Mutational analysis of an antibody Fv against trigger factor

The target was the FKBP-type PPIase domain of trigger factor from Synechococcus sp.

Target sequence: GDVAVVSFSGVFSDDKSAIEGGSANGLDVELEEGRMISGFVEGVVGMKPGDKKDVDCQFPDDYPEETCRGRKALFSISLDELKGRELP

Starting Fv, with each chain numbered sequentially: VH: QVQLQQSGPGLVKPSQTLSLTCGISGDSITSSPSTANWLRQSPSRGLEWLGRTYPYSPGNNDYAVSMKSRITINPDTSRNQFSLQLNSVTPEDTAVYYCARMDFLTKDEAPNSFHVWGRGTLVTVSS VL: QSVLTQPPSASGTPGQRVTISCSGSSSNIGRNVVNWYQQVPGKPPKLLIYYNNKRPSGVSDRFSGSKSGTSASLAISGLQSEDEADYYCEARDSSLKGWVFGGGTKLTVL

Backbone model:
Amino acid sequence: GDVAVVSFSGVFSDDKSAIEGGSANGLDVELEEGRMISGFVEGVVGMKPGDKKDVDCQFPDDYPEETCRGRKALFSISLDELKGRELP
Amino acid sequence: QVQLQQSGPGLVKPSQTLSLTCGISGDSITSSPSTANWLRQSPSRGLEWLGRTYPYSPGNNDYAVSMKSRITINPDTSRNQFSLQLNSVTPEDTAVYYCARMDFLTKDEAPNSFHVWGRGTLVTVSS
Amino acid sequence: QSVLTQPPSASGTPGQRVTISCSGSSSNIGRNVVNWYQQVPGKPPKLLIYYNNKRPSGVSDRFSGSKSGTSASLAISGLQSEDEADYYCEARDSSLKGWVFGGGTKLTVL
């Protein structure tokens, strides 16, 4: 239900290479199961503003972007802000 | 609802640079993991993807192999826009140019598809 | 010539079913999802089918997609006059590291 404003950087777990498009500053993420790749939202739930956490994520085996398909990823996530259901 | 609005000149002389801008309304260009794309359409070549940038993740760009020597796509997050520059144009670059959005890092409805398009801008390259 | 091959035209009468084929290769359709777009003259393309066979919200269940091997198909059942448009298939091509489109099929409703 809630929206988290997060900053993050991601690498592939197997070779530690940077994920193209896998970093952001101040991205709005809806805290609803299934919105993001597996592990991402789950890792953010329970964080407080100012927290930083390394979160294990999984790209689906059928993910359209081949370079990501079926791979495990590690996202370093910072929680900048929690917003309620009503957006500006 | 997200809308894309394009602007730029419709006539460009050969050997010059084609420059177009795409503005986004109804959403922030950086508040979602959406890529910003340029495509074009001509009778002789049909629809062609030209390239993309990741406005939420600056410094990342992907360009079509055929275009990569002449093309630059830049986000302008402060203006909620992104641009296309295509250098050294010839009459074969005459086309309707489209900006479009594609989602990334999601597994929701319509990831990695062009689900929002601009209205298009006809650009004629002629002396 | 387009990377993905579509028939240049198709036709049907109201109420009938029409299929539009899209042929590719192992570097595109064979390993990647297929999307379909509808384009009415004078307008930009509109997403019609994604992930081979899924419909975005607001797209009629008269439209369906399928994929087998290196080929894909769009089916339109209960044909209506407003279905008269151009239809394009699209897929990512792993060798070109980009998106490729079919040449388009002009559908005429007789």
């Amino acid at each position: 239900g809630d929206v988290a404003v997060v900053s993050f950087s991601g690498v592939f777990s197997d070779d530690k290479s940077a994920i193209e498009g896998g970093s952001a500053n101040g991205l709005d993420v809806e805290l609803e199961e299934g919105r993001m790749i597996s592990g991402f939202v789950e890792g953010v739930v329970g964080m407080k503003p100012g927290d930083k956490k390394d979160v294990d994520c999984q790209f689906p085996d059928d993910y359209p972007e081949e370079t990501c398909r079926g791979r495990k990823a590690l996202f370093s996530i910072s929680l900048d802000e929690l917003k309620g259901r009503e957006l500006p | 609802q997200v809308q894309l609005q394009q602007s730029g000149p419709g006539l460009v002389k050969p050997s010059q640079t084609l420059s177009l801008t795409c503005g986004i309304s109804g959403d922030s260009i950086t508040s979602s993991p959406s890529t910003a794309n340029w495509l074009r359409q001509s009778p002789s070549r049909g629809l062609e993807w030209l390239g993309r940038t990741y406005p939420y993740s600056p410094g990342n760009n992907d360009y079509a192999v055929s275009m990569k020597s002449r093309i630059t796509i830049n986000p302008d997050t402060s203006r909620n826009q992104f641009s296309l520059q295509l250098n050294s144009v010839t009459p074969e670059d005459t086309a309707v140019y489209y900006c479009a959005r594609m989602d990334f890092l999601t597994k929701d409805e319509a990831p990695n598809s062009f689900h929002v398009w601009g209205r298009g801008t006809l650009v004629t390259v002629s002396s | 010539q387009s990377v993905l091959t579509q028939p240049p035209s198709a036709s049907g009468t109201p109420g009938q079913r029409v299929t539009i084929s899209c042929s590719g290769s192992s570097s595109n359709i064979g390993r990647n999802v297929v999307n379909w777009y509808q384009q009415v003259p004078g307008k930009p393309p509109k997403l019609l089918i994604y992930y081979n066979n899924k419909r975005p919200s607001g797209v009629s269940d008269r439209f369906s997609g399928s994929k087998s091997g290196t080929s894909a198909s769009l089916a339109i059942s209960g044909l209506q006059s407003e279905d008269e448009a151009d239809y394009y298939c699209e897929a990512r091509d792993s060798s070109l590291k980009g998106w490729v489109f079919g040449g388009g099929t002009k559908l005429t409703v007789l």

None of these antibodies was made or assayed; all structures and binding effects are computed predictions.

1. The first round combined heavy S32I + light V33L. The serine had grazed target L27, and the valine had rested against target P64. Predicted affinity fell sharply. I32 only brushed target L27 and R35, and L33 kept the proline contact, while heavy S31 lost its backbone hydrogen bond to target D28 and heavy R52 its salt bridge to target E65. The larger side chains may have displaced neighbouring contacts.

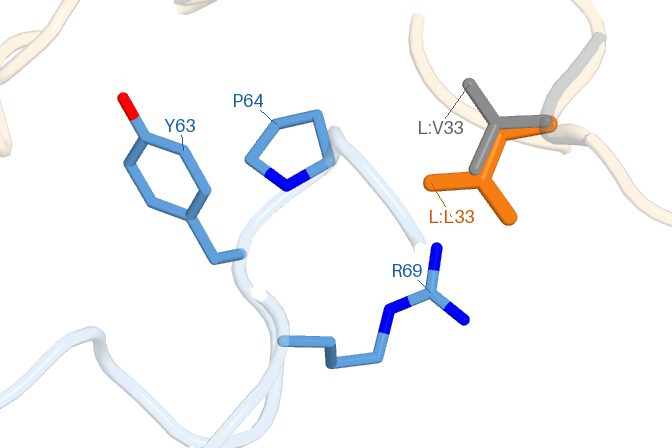
Light V33L near target Y63, P64 and R69, with the old binder laid onto the new pose (old side chain gray, new orange, target residues blue). Dashes in these pictures mark polar contacts in a single prediction; the description keeps to bonds found in a majority of the models.

2. Heavy Y56R + light N32L replaced two hydrogen-bonding residues. Y56 had bonded to the backbone of target G21 and lain against G21 and L27, while N32 had bonded to target R69. The mutant was classified as strongly affinity-reducing in the prediction. It could not be placed reliably on the target, so neither mutation's role could be read from contacts.

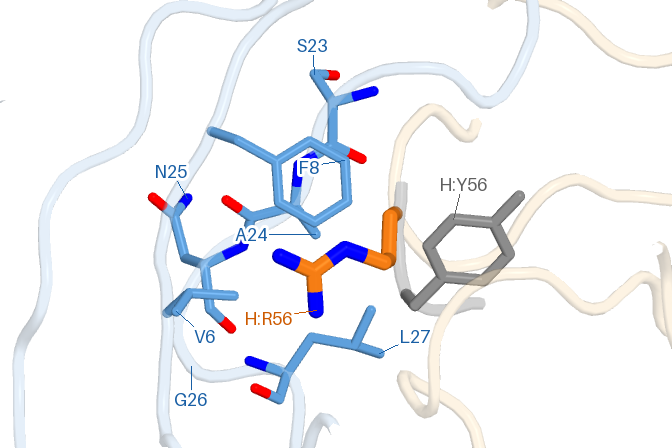
Heavy Y56R, laid onto the earlier pose, near target F8 and S23 to L27.

3. In heavy Y54L + light Y51K + light R92K, the original residues had touched target E20 and G21, rested on target P64, and paired with target E65, respectively. Against the baseline, the variant lost heavily on predicted affinity. K51 formed a salt bridge with target D62 and K92 retained the one with E65, but L54 hardly reached G21. The heavy S31 and R52 bonds again disappeared, and the new charge pair apparently could not compensate.

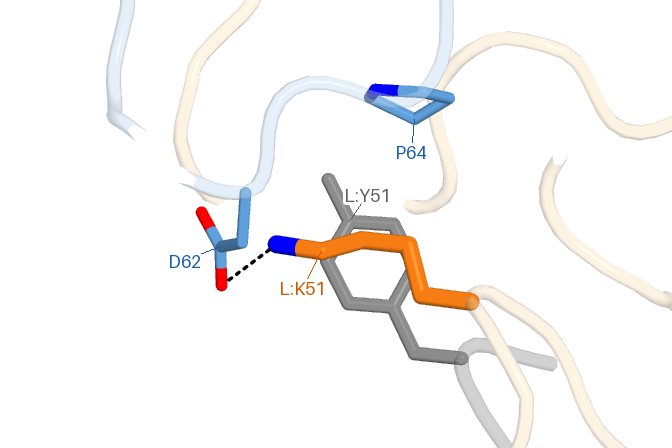
Light Y51K beside target D62 and P64.

4. The next round tested heavy L105W + light V33Y + light W99K. L105 had nestled against target F8 and F59, making backbone hydrogen bonds with target I37 and Y63. V33 had contacted target P64, and W99 had skimmed target E65. Predicted affinity was severely compromised, and no dependable pose emerged. Tryptophan may have been too large for the leucine's hydrophobic site, although its effect was not isolated.

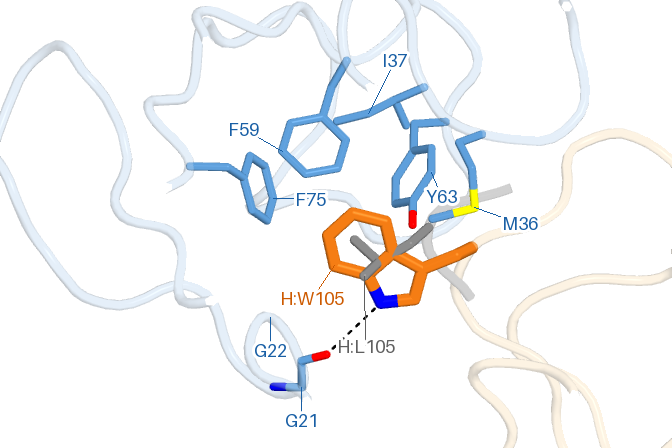
Heavy L105W among target M36, I37, F59, Y63 and F75.

5. Heavy S32F + heavy N60I altered a serine at the edge of target L27 and an asparagine against target E20. Modelled binding surpassed that of the baseline, and both mutations were carried forward. F32 reached a hydrophobic patch of target F8, L27, V29, M36 and F40, while I60 stayed against E20. Heavy D103 and light R92 gained salt bridges to target R35 and E66, respectively. Greater nonpolar burial was a plausible reason, but neither mutation could be credited alone.

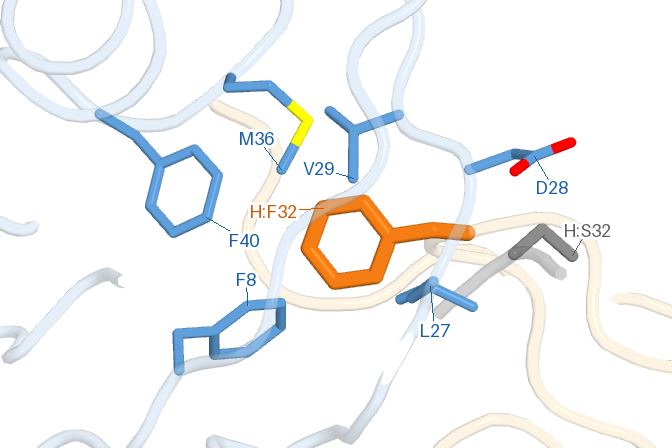
Heavy S32F with target F8, L27, V29, M36 and F40.

6. Heavy R52K + heavy Y56R changed the arginine paired with target E65 and the tyrosine lying on target G21 and L27. The result was a large loss of predicted affinity, with no trustworthy pose. Y56R had now given this result with two different partners, suggesting that a flexible cation was a poor substitute for the ring.

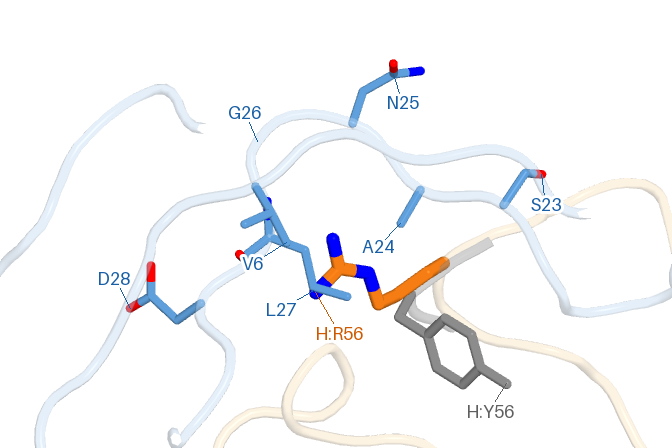
Heavy Y56R, laid onto the earlier pose, near target V6 and S23 to D28.

7. Heavy Y56L + light R31K exchanged the same tyrosine, together with an arginine hydrogen-bonded through backbone to target R69. The prediction classed this mutant as strongly affinity-reducing, and its placement was uncertain. Leucine has neither a ring nor a hydroxyl, so hydrophobicity alone was probably insufficient at heavy 56.

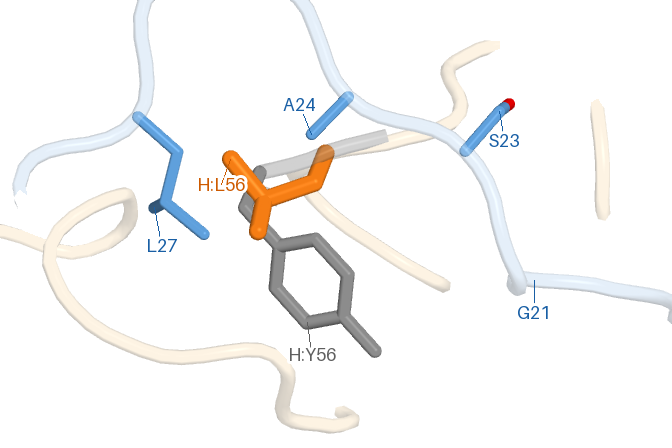
Heavy Y56L near target G21, S23, A24 and L27.

8. In heavy R52K + light S94F, the arginine had formed a salt bridge with target E65 and the serine had touched target E66. The variant lost to the baseline by a wide margin in predicted affinity. F94 still lay against E66, but K52 made no lasting target contact. Lysine may have lacked the reach of arginine, and an acidic neighbour probably offered the phenyl ring little.

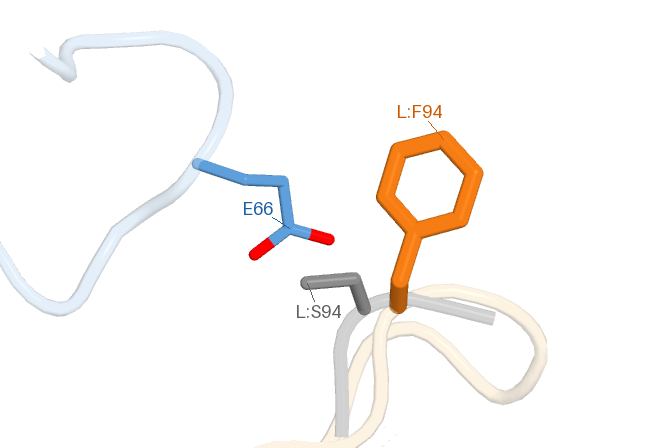
Light S94F beside target E66.

9. This round combined heavy F104I + heavy T106S + light V33T. F104 had contacted target I19, G21, Y63, E65 and C68; T106 had grazed target R35 to I37 and Y63; and V33 had touched target P64. Computed affinity was compromised. I104 retained only G21, S106 bonded to the R35 backbone, and T33 stayed on P64. Heavy F32 also withdrew from target F8, L27 and V29, so reduced packing may have outweighed the new bond.

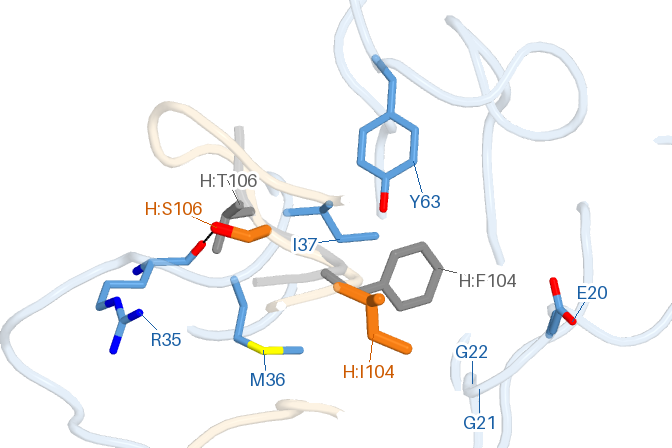
Heavy F104I + T106S near target G21, R35, M36, I37 and Y63.

10. Heavy F104I + heavy N112W + light R31H revisited the broadly contacting phenylalanine. N112 had touched target P64 and bonded to target E65, and R31 had bonded to target R69. Predicted binding exceeded that of the baseline, and all three mutations were retained. I104 again touched only target G21, but W112 spread across target E20, Y63 and E65. H31 merely brushed target E66, and heavy R52 switched its salt bridge from E65 to E20. The tryptophan plausibly took over surface vacated by the phenylalanine.

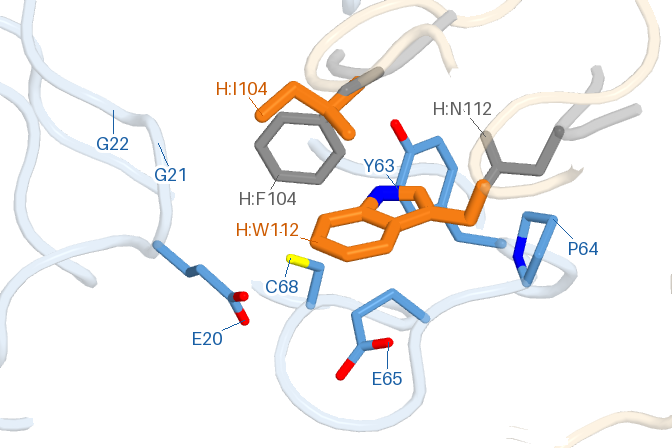
Heavy F104I + N112W with target E20, G21, Y63, P64 and E65.

11. Heavy F32S + heavy I104F + light H31R restored three starting residues. In the baseline, F32 had touched target M36, I104 target G21, and H31, faintly, target E66. Predicted affinity dropped steeply. S32 skimmed target L27 and D28, and R31 rested on E66. F104 reached only G21, without recovering its earlier contacts, perhaps because heavy W112 now competed for that space.

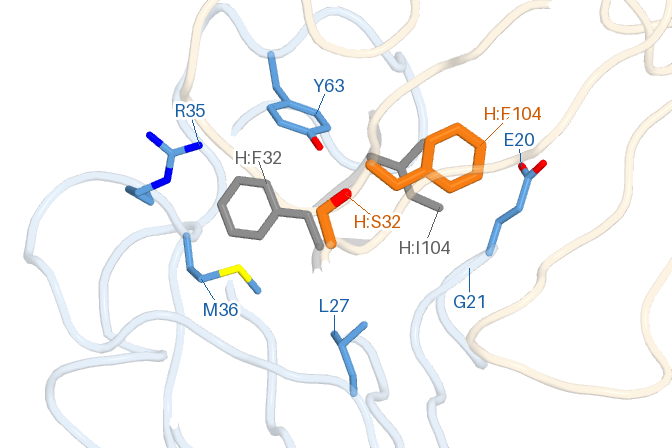
Heavy F32S + I104F near target E20, G21, L27, M36 and Y63.

12. Heavy S28L + heavy Y56H paired a serine lacking stable target contact with the tyrosine on target G21 and L27. The mutant was predicted to be strongly affinity-reducing. L28 remained uninvolved, while H56 kept the G21 backbone hydrogen bond but traded its packing for target A24. This pointed to position 56, where that bond seemed insufficient without the larger ring.

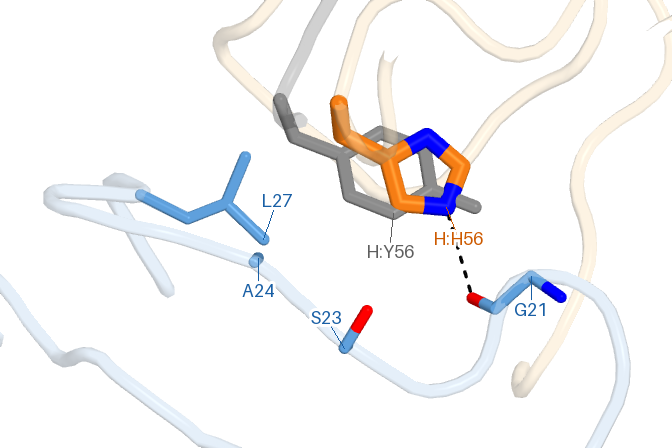
Heavy Y56H with target G21, S23, A24 and L27.

13. In heavy F32S + heavy P111L, the phenylalanine had contacted target M36, and the proline target Y63 and P64. The variant won against the baseline on predicted affinity and replaced it. S32 touched the target only lightly, heavy P33 regained target L27, and L111 kept both of the proline's partners. These contacts did not clearly explain the gain; leucine may have fitted better or relaxed the loop. F32 was evidently dispensable in this setting.

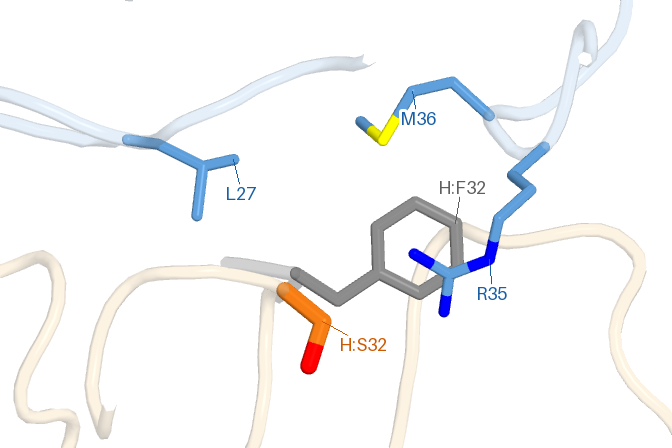
Heavy F32S near target L27, R35 and M36.

14. Heavy S57N + light H31R changed a serine hydrogen-bonded to the backbone and side chain of target S23, and a histidine grazing target E66. Predicted affinity was essentially unaltered, and the baseline was kept. N57 lay against S23 without those bonds, and R31 remained peripheral. Both positions appeared to have some tolerance.

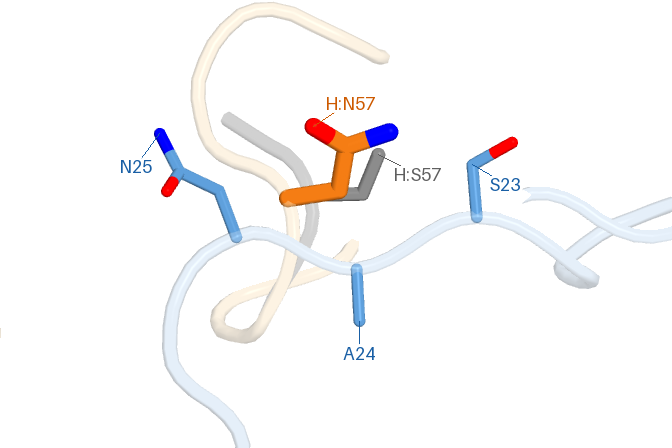
Heavy S57N beside target S23, A24 and N25.

15. Heavy T30V + light V33I + light Y51F altered residues that had, respectively, made a backbone hydrogen bond with target D28, touched target P64 and touched target D62. Modelled binding resembled that of the baseline, which stayed in place. All three contacts survived, and F51 added target Y63 and P64, while heavy L105 lost target F8. These conservative changes seemed to preserve the essential chemistry.

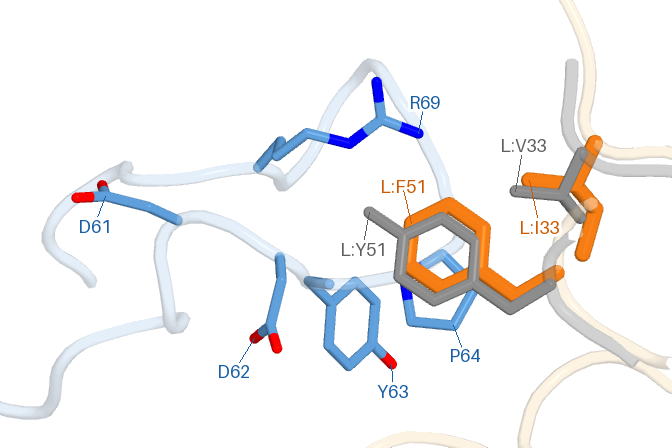
Light Y51F + V33I near target D62, Y63 and P64.

16. Heavy S57A + heavy W112N removed the serine bonded to target S23 and the tryptophan that had bonded to target Y63 and covered Y63, P64 and E65. A large loss of affinity was predicted, and no reliable pose was obtained. Since the S23 bonds had been expendable in round 14, the missing tryptophan was the likelier cause.

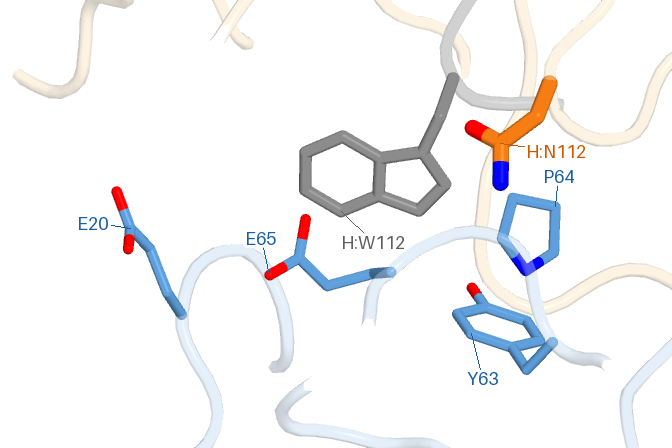
Heavy W112N near target E20, Y63, P64 and E65.

17. The next mutations were heavy Y56N + heavy D108S. Y56 had by then covered target G21, S23, A24 and L27, bonding to the G21 and N25 backbones, while D108 had formed a salt bridge with target R35. The prediction marked the mutant as strongly affinity-reducing. N56 held A24, N25 and L27 but lost G21 and S23. S108 disengaged, and heavy K107 lost its backbone bond to R35. Two separate anchors had probably been weakened together.

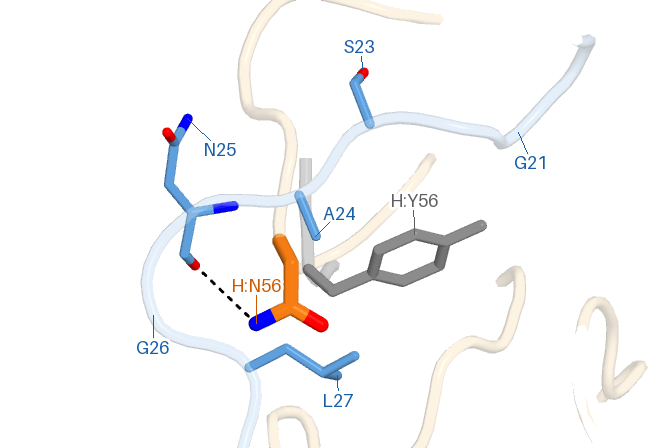
Heavy Y56N with target G21 and S23 to L27.

18. Heavy S57N + heavy I104F + heavy W112N changed the residues on target S23, G21 and Y63 to E65, respectively. Against the baseline, the variant lost heavily on predicted affinity. N57 bonded to S23, and N112 touched only P64. F104 recovered target Y63, E65 and C68, consistent with competition between the two rings. Heavy R52 returned from target E20 to E65, and heavy T30 lost its bond to target D28. The restored phenylalanine apparently could not replace the tryptophan.

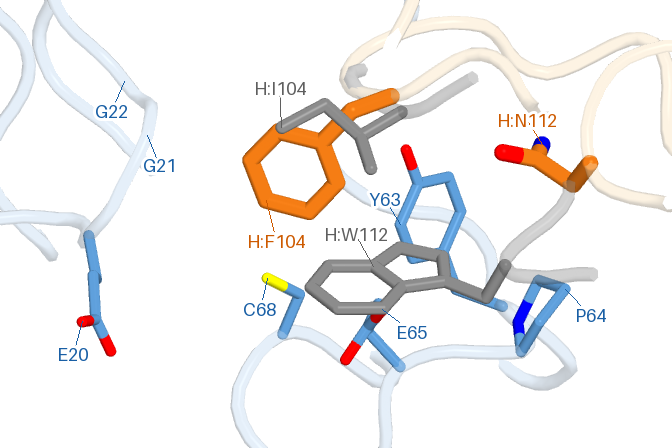
Heavy I104F + W112N with target G21, Y63, P64, E65 and C68.

The best design was that of round 13, which differed from the start by heavy N60I + F104I + P111L + N112W and light R31H. Its interface was modelled with confidence, and its predicted binding was far better than that of the starting Fv.

Final sequence: VH: QVQLQQSGPGLVKPSQTLSLTCGISGDSITSSPSTANWLRQSPSRGLEWLGRTYPYSPGINDYAVSMKSRITINPDTSRNQFSLQLNSVTPEDTAVYYCARMDILTKDEALWSFHVWGRGTLVTVSS VL: QSVLTQPPSASGTPGQRVTISCSGSSSNIGHNVVNWYQQVPGKPPKLLIYYNNKRPSGVSDRFSGSKSGTSASLAISGLQSEDEADYYCEARDSSLKGWVFGGGTKLTVL

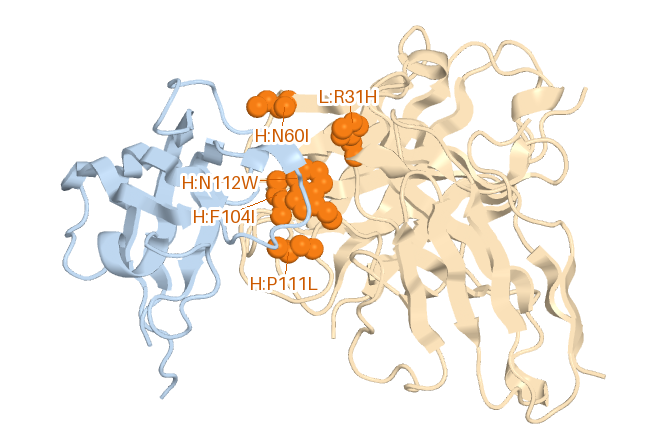
The final complex, with the target pale blue, the binder pale orange and side chains differing from the start as orange spheres.

The predictions favored an interface centred on the heavy chain. Target G21 to L27 was best served by tyrosine at heavy 56, which combined a broad ring with hydrogen bonding, next to a small polar residue at heavy 57. Target F8 and F59 accommodated leucine at heavy 105, whose backbone bonded to target I37. Target Y63 to E65 favored tryptophan at heavy 112, accompanied by isoleucine at 104 and leucine at 111. Around these sites, arginines at heavy 52 and light 92 met target E20 and E65, aspartate at heavy 108 met target R35, and lysine at light 54 met target D62.

The predictions argued against replacing heavy Y56 or W112, substituting lysine for heavy R52, enlarging heavy L105, or placing phenylalanine at heavy 104 alongside W112. Because mutations were always tested in combination, these preferences remained inferences. Additional contacts alone did not ensure better predicted binding; the favored side chains were those that fitted together while preserving the main anchors.